User: My target is the mitochondrial ATP synthase gamma subunit (ATPC) of Arabidopsis thaliana: ISTQVVRNRMKSVKNIQKITKAMKMVAASKLRAVQGRAENSRGLWQPFTALLGDNPSIDVKKSVVVTLSSDKGLCGGINSTVVKVSRALYKLNAGPEKEVQFVIVGEKAKAIMFRDSKNDIVLSVTELNKNPLNYAQVSVLADDILKNVEFDALRIVYNKFHSVVAFLPTVSTVLSPEIIEKESEIGGKLGELDSYEIEGGETKGEILQNLAEFQFSCVMFNAVLENACSEMGARMSAMDSSSRNAGEMLDRLTLTYNRTRQASITTELIEIISGASALEAAK
My starting nanobody is: EVQLVESGGGVVQPGRSLRLSCAASGFTFSDYTMHWVRQAPGKGLEWIGNIYHSGSTFYNPSLKSLVTISRDDSTNTLYLQMNSLRAEDTAIYYCARYPKYYSWSGRETFDYWGKGTLVTVSS

The predicted pose of the binder on its target:
Amino acid sequence: ISTQVVRNRMKSVKNIQKITKAMKMVAASKLRAVQGRAENSRGLWQPFTALLGDNPSIDVKKSVVVTLSSDKGLCGGINSTVVKVSRALYKLNAGPEKEVQFVIVGEKAKAIMFRDSKNDIVLSVTELNKNPLNYAQVSVLADDILKNVEFDALRIVYNKFHSVVAFLPTVSTVLSPEIIEKESEIGGKLGELDSYEIEGGETKGEILQNLAEFQFSCVMFNAVLENACSEMGARMSAMDSSSRNAGEMLDRLTLTYNRTRQASITTELIEIISGASALEAAK
Amino acid sequence: EVQLVESGGGVVQPGRSLRLSCAASGFTFSDYTMHWVRQAPGKGLEWIGNIYHSGSTFYNPSLKSLVTISRDDSTNTLYLQMNSLRAEDTAIYYCARYPKYYSWSGRETFDYWGKGTLVTVSS
Repeated sequence: ISTQVVRNRMKSVKNIQKITKAMKMVAASKLRAVQGRAENSRGLWQPFTALLGDNPSIDVKKSVVVTLSSDKGLCGGINSTVVKVSRALYKLNAGPEKEVQFVIVGEKAKAIMFRDSKNDIVLSVTELNKNPLNYAQVSVLADDILKNVEFDALRIVYNKFHSVVAFLPTVSTVLSPEIIEKESEIGGKLGELDSYEIEGGETKGEILQNLAEFQFSCVMFNAVLENACSEMGARMSAMDSSSRNAGEMLDRLTLTYNRTRQASITTELIEIISGASALEAAK
Repeated sequence: EVQLVESGGGVVQPGRSLRLSCAASGFTFSDYTMHWVRQAPGKGLEWIGNIYHSGSTFYNPSLKSLVTISRDDSTNTLYLQMNSLRAEDTAIYYCARYPKYYSWSGRETFDYWGKGTLVTVSS
């Protein structure tokens, strides 16, 4: 191995280190821009969920798993984790006369699941996060799902953000307005709604429908924001690890360079001494 | 190529019934949620209802008692049955397909539409 080959590898590794450090800082900037919004969105829908229910164990005939993933990679295990949880939910909810379908948000989960779950995908949306996320954008997606995907229960799978080093795979369950109304008739939590005065001439059913739609859009908005935060945090961690590994490799290459350079000098001296010895013997 | 072709329109008397058809080709019809939409003269688009790939339907509440949507996946045909027609039901009727895969920047409510079929309800 020549010293020039080692030097060229050192230069390549140093460039990789610079690039991964820059990618870490971009991810940190993007995380800071969205983190407060994700945290603030956590409280918007909780009272409605307490009223309407989010029973994850409810036995329904039609379950839809909404898998939230990123469009870009290099973010650790964010995408493989939501796919694993989504597949587990499929197994838990599938059965005789029970149907499970997928709604996939993001290119990365689509690519993984397209290979073996293509027939179960009812909707796939990419590039949602291409422009800055806002509630109006996510509410349009929520409306698309409500109007075009048949479900009794939605299981929204995402990575809830805790810190740049920790995210939690999370499943949020939202019930269809039909199921919520049915549970109310059996004596569910909606009795509290009956104690409130209803204004404006709307029926109880119309109010329930509107509340359920609002709940779903808020849960989706929070889930999308949470997953975006977790993506950026995981990308920071992945880039930090890559940069540290590049630094360690550079250290080892420096030692190799010094040894190779020293071995080359030693070999040259041996050749000079050997050549001098051959000339004297010929004498 | 995806094609949707409506038929069955024409002039009908008030109180009569009419069945519209939409022939689909160029895609796996049974995989898609299909919709009917109409546009009365001088008015905007009005959504009539949908039919899921399962055969279940969901209707505009204002039209629920007047219409029935069905599909025949063996002939790739979508149907709209309209009963007790009124003058206000005069419109161009379109069938439309909801996309299964899309990128957000290229989002449209429906990715393919038929040319429409005119229904005129007059005495």
How does it sit?

Model: Numbering each chain sequentially, the binder's CDR3 lies along a target strand, with K100, Y102 and W104 making backbone hydrogen bonds to target S124 and T126. CDR1 and CDR2 meet target K147, N148 and E150, where a helix runs into a loop. All structures and binding changes here are computed predictions, not measurements.

User: Binder N50, in CDR2, hydrogen-bonds to the backbone of target K147. Is the N50Y mutant a poorer binder?

Model: No, it is predicted to be equivalent, so the parent sequence, the best design so far, stays. Y50 rests against K147, while binder T33 and H35 lose hydrogen bonds to target N148. The new packing may offset those losses.

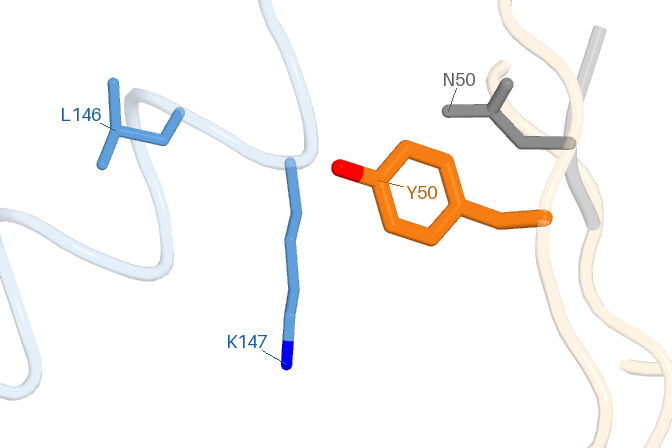
N50Y beside target L146 and K147, with the old side chain gray, the new one orange and target residues blue. These views use one predicted model apiece and draw its polar contacts as dashes; the description keeps to bonds found in a majority of the models.

User: Binder Y98, in CDR3, touches target L123, D144 and N148. True or false: Y98W leaves binding about equal?

Model: False; predicted binding improves, and this mutant becomes the parent sequence. W98 keeps D144 and N148 but leaves L123, and binder W104 gains target V125. The larger ring may shift how the loop settles.

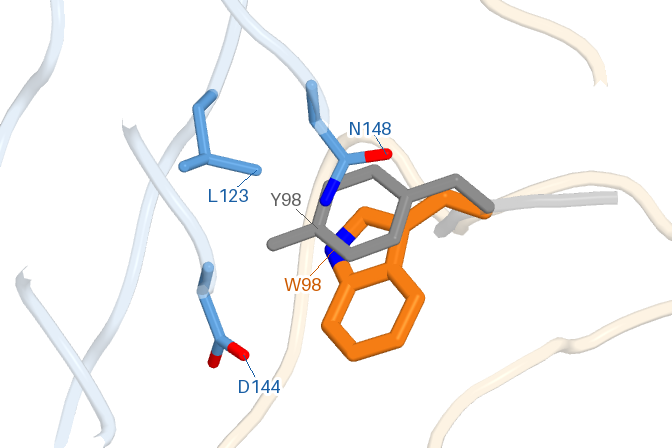
Y98W with target L123, D144 and N148.

User: Binder S54 hydrogen-bonds to target E150, and binder K100 pairs backbones with target S124. Does S54N with K100G loosen the hold?

Model: Yes, the modelled hold is far weaker, so neither is kept. N54 moves to target N119, and binder T33 and H35 lose their bonds to N148. G100 still pairs with S124. Lost polar anchors or a floppier loop could be responsible, but neither mutation is isolated.

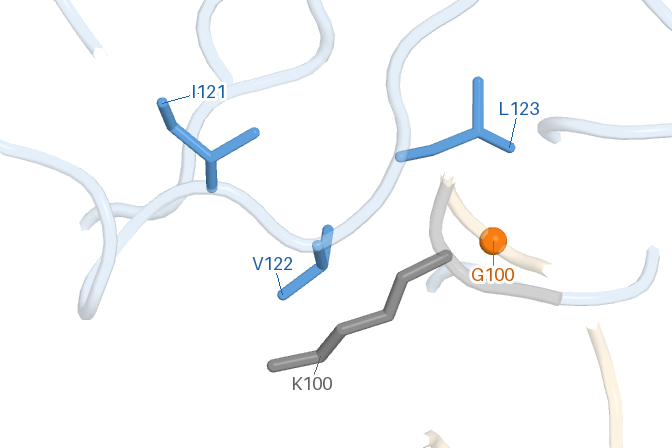
K100G near target I121, V122 and L123.

User: What happens with N60D, W98F and E108T?

Model: Of these binder residues, only W98 steadily touches the target, at D144 and N148. Predicted binding is roughly unchanged, and the parent sequence stays. F98 also reaches target L123, while framework D60 and CDR3 T108 make no lasting contact. Phenylalanine appears to be an adequate substitute.

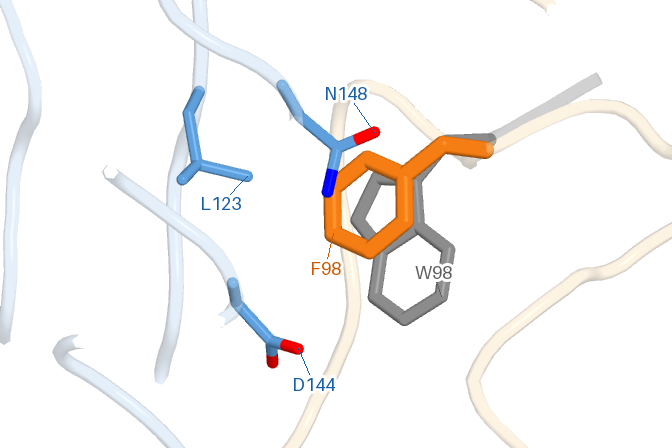
W98F among target L123, D144 and N148.

User: Is W98F with K100R worse, changing that same ring and the lysine paired with target S124?

Model: No, it is predicted to be slightly better, and both enter the parent sequence. F98 again reaches L123, while R100 keeps the pairing and adds a hydrogen bond to the backbone of target I121. Either contact could contribute.

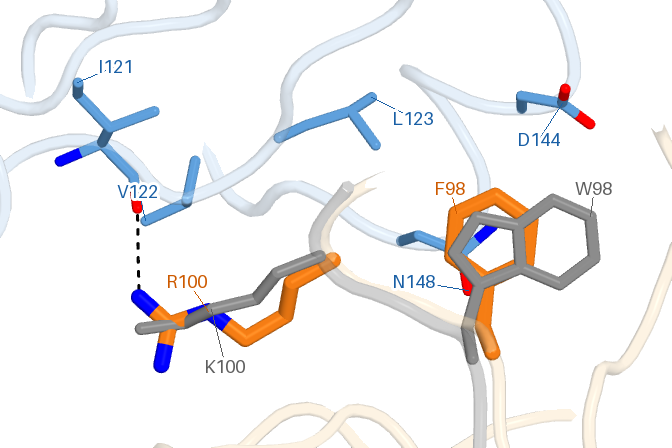
K100R and W98F with target I121, L123, D144 and N148.

User: What is the expected effect of S56H, F98T and Y102F?

Model: Binder S56 hydrogen-bonds to target E150, F98 lies against L123, D144 and N148, and Y102 hydrogen-bonds to D144. The mutations are expected to diminish binding and are dropped. H56 only grazes E150, and T98 bonds to N148 but gives up L123 and D144. F102 keeps its strand contacts but lacks the hydroxyl for D144. Each loss plausibly matters.

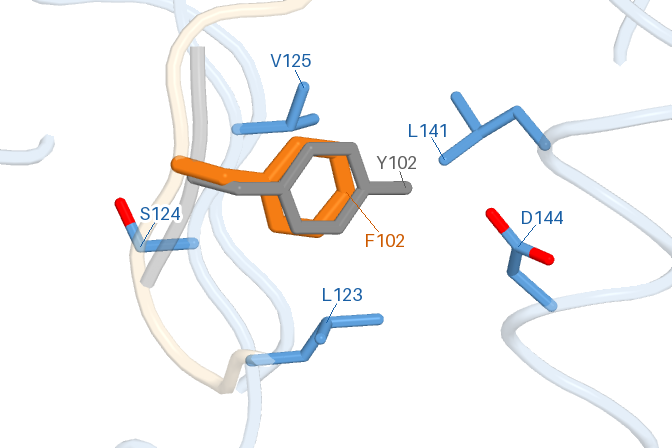
Y102F beside target L123, S124, V125 and D144.

User: Is the mutant with Y52L, W104M, S105Y and R107N a poorer binder?

Model: Binder Y52 spans target L146 to E150, W104 nestles among L128, Q137, V140 and L141, S105 bonds to E127, and R107 forms a salt bridge with D144. The mutant is predicted to be poorer and is set aside. L52 loses L146 and K147, M104 loses Q137, and N107 has no stable partner, though Y105 leans on target E127 and K130. Removing the original rings and the charge pair probably outweighs that new packing.

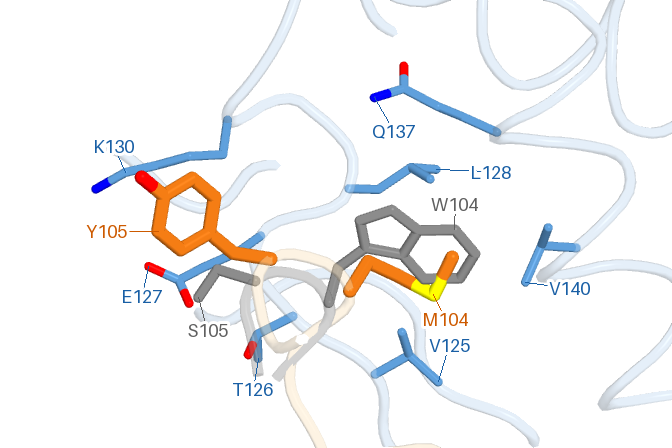
W104M and S105Y with target E127, L128, K130, Q137 and V140.

User: Binder T33 and R100 hydrogen-bond to the backbones of target N148 and I121, respectively. True or false: T33I with R100K binds about as well as the parent sequence?

Model: False; computed binding is worse, so the parent sequence stands. Both bonds disappear, as does binder Y52's bond to target L146. I33 still touches N148 but has no hydroxyl to offer, a plausible cost that this pair does not isolate.

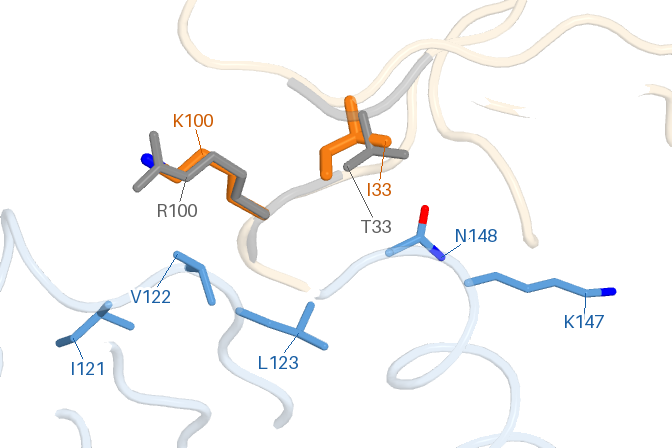
R100K and T33I near target I121, K147 and N148.

User: Do S30D, H53K, S56R and R100K together reduce the hold?

Model: Binder S30 has no steady contact, H53 brushes target K62, E99 and Q101, S56 bonds to E150, and R100 to I121. The predicted hold becomes slightly firmer, making this the parent sequence. R56 forms salt bridges with target E150 and E178, D30 stays unengaged, K53 skims Q101, and K100 loses I121. Charge pairing may help, though the mutations share the credit. Lysine's acceptability here also points toward T33I as the previous mutant's problem.

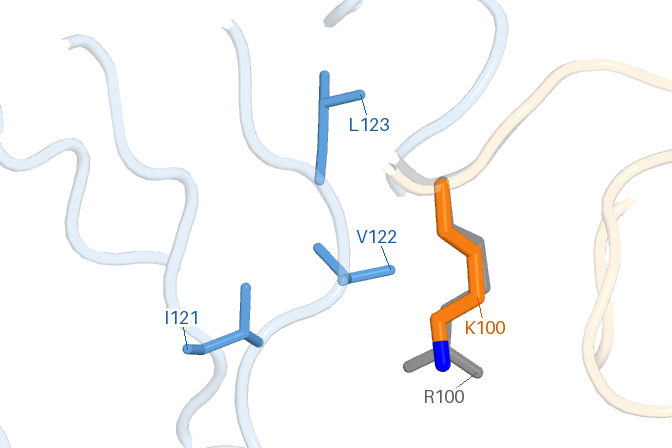
R100K alongside target I121, V122 and L123.

User: What happens with R56S and T109N?

Model: Binder R56 bridges those glutamates, while T109, in CDR3, has no regular target partner. Predicted binding hardly moves, and the parent sequence stays. S56 hydrogen-bonds to E150, which may be enough there, and N109 remains uninvolved.

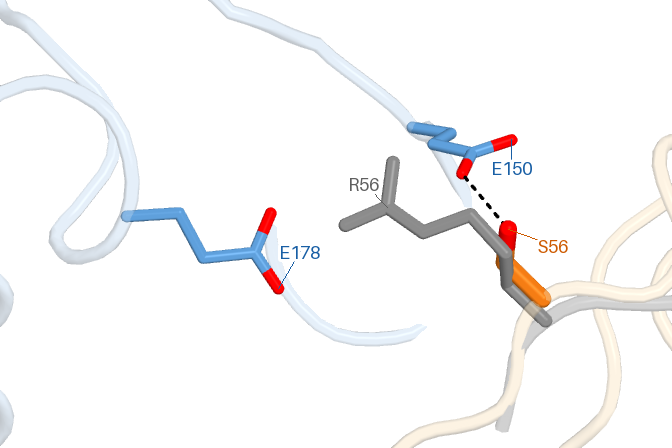
R56S with target E150 and E178.

User: Is R56S, again removing those salt bridges, worse when combined with E108D, at a binder position without steady contact?

Model: No, it is modelled as equivalent and is not adopted. S56 bonds to E150, and binder W104 picks up target E127. D108 finds no partner, so shortening that side chain probably matters little.

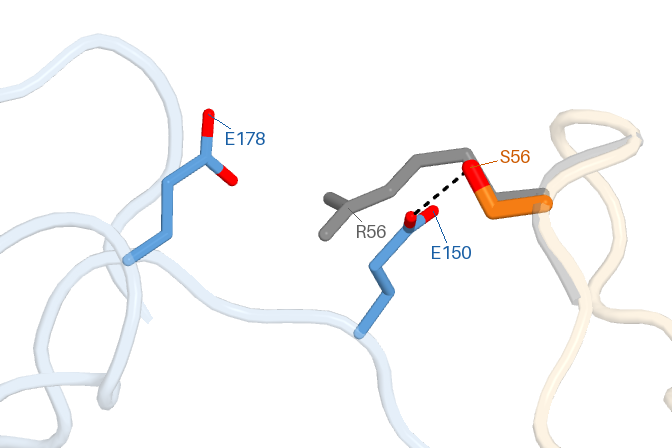
R56S facing target E150 and E178.

User: What effect is expected from R56S with L63V and S65G?

Model: Unlike R56 at the glutamates, framework L63 and S65 make no lasting target contact. No appreciable effect on binding is expected, so the parent sequence remains. S56 bonds to E150, while V63 and G65 stay out of the interface. Binder H35 gains target K147 and F98 loses L123, perhaps an even trade.

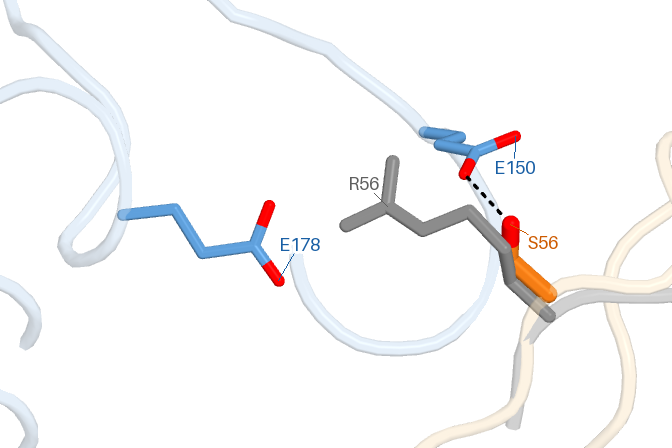
R56S near target E150 and E178.

User: Binder K53 skims target Q101, R56 pairs with the glutamates, and T109 is unengaged. Do K53R, R56S and T109S make a poorer binder?

Model: No, a predicted equivalent, and none is carried forward. R53 only brushes target Q101 and V122, S56 bonds to E150, and S109 adds no contact. The salt bridges at position 56 again look dispensable.

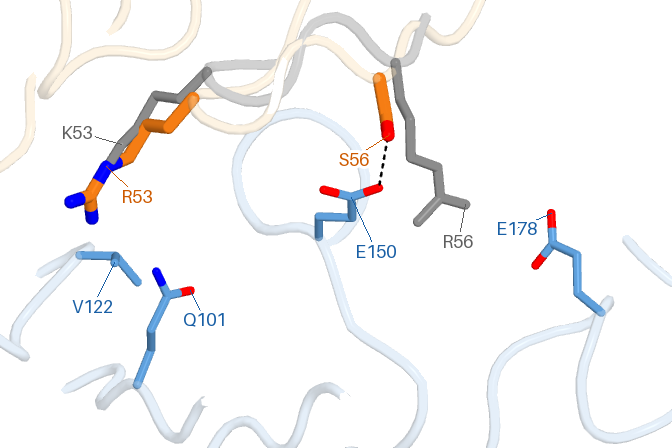
R56S and K53R with target Q101, V122, E150 and E178.

User: Binder S103, in CDR3, rests against target E127. True or false: S103Q binds about equally?

Model: True, as modelled, so the parent sequence is retained. Q103 rests against the same residue, suggesting that its extra length finds little to use.

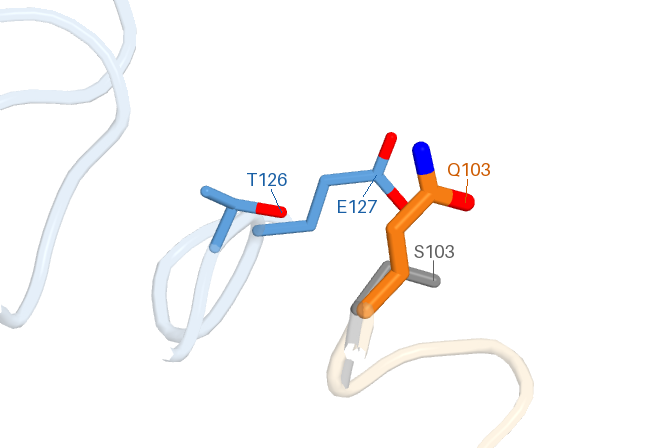
S103Q beside target T126 and E127.

User: Which design is best overall?

Model: The one carrying S30D, H53K, S56R and Y98F, predicted to bind far better than the start: EVQLVESGGGVVQPGRSLRLSCAASGFTFDDYTMHWVRQAPGKGLEWIGNIYKSGRTFYNPSLKSLVTISRDDSTNTLYLQMNSLRAEDTAIYYCARFPKYYSWSGRETFDYWGKGTLVTVSS

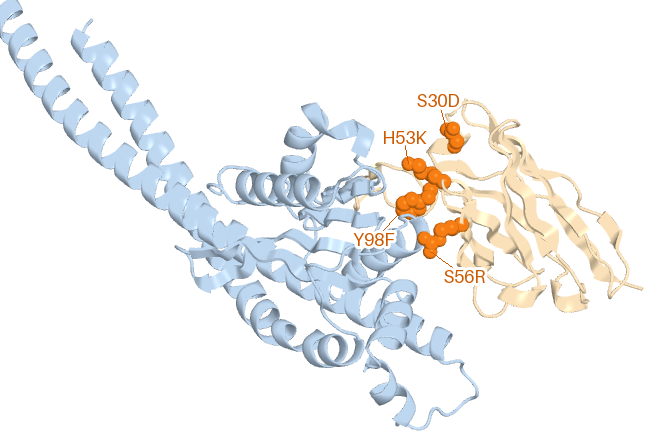
The final complex, with the target pale blue, the binder pale orange and side chains that differ from the start as orange spheres.

User: What does this target want from a binder?

Model: The predictions favor a CDR3 backbone paired with target S124 and T126, supported by aromatics: phenylalanine or tryptophan at 98, Y102 with its hydroxyl toward target D144, and W104 against the hydrophobic L128, V140 and L141. Binder R107 supplies a positive partner for D144.

Around target K147 to E150, they favor hydrogen-bonding side chains at binder T33, H35 and S54, with Y52 lying alongside. Position 56 accepts arginine or serine, and 100 lysine or arginine.

They disfavor losing the hydrogen bonds to N148, replacing the interface aromatics with smaller residues, or putting glycine at 100, although each warning comes from mutations made in combination.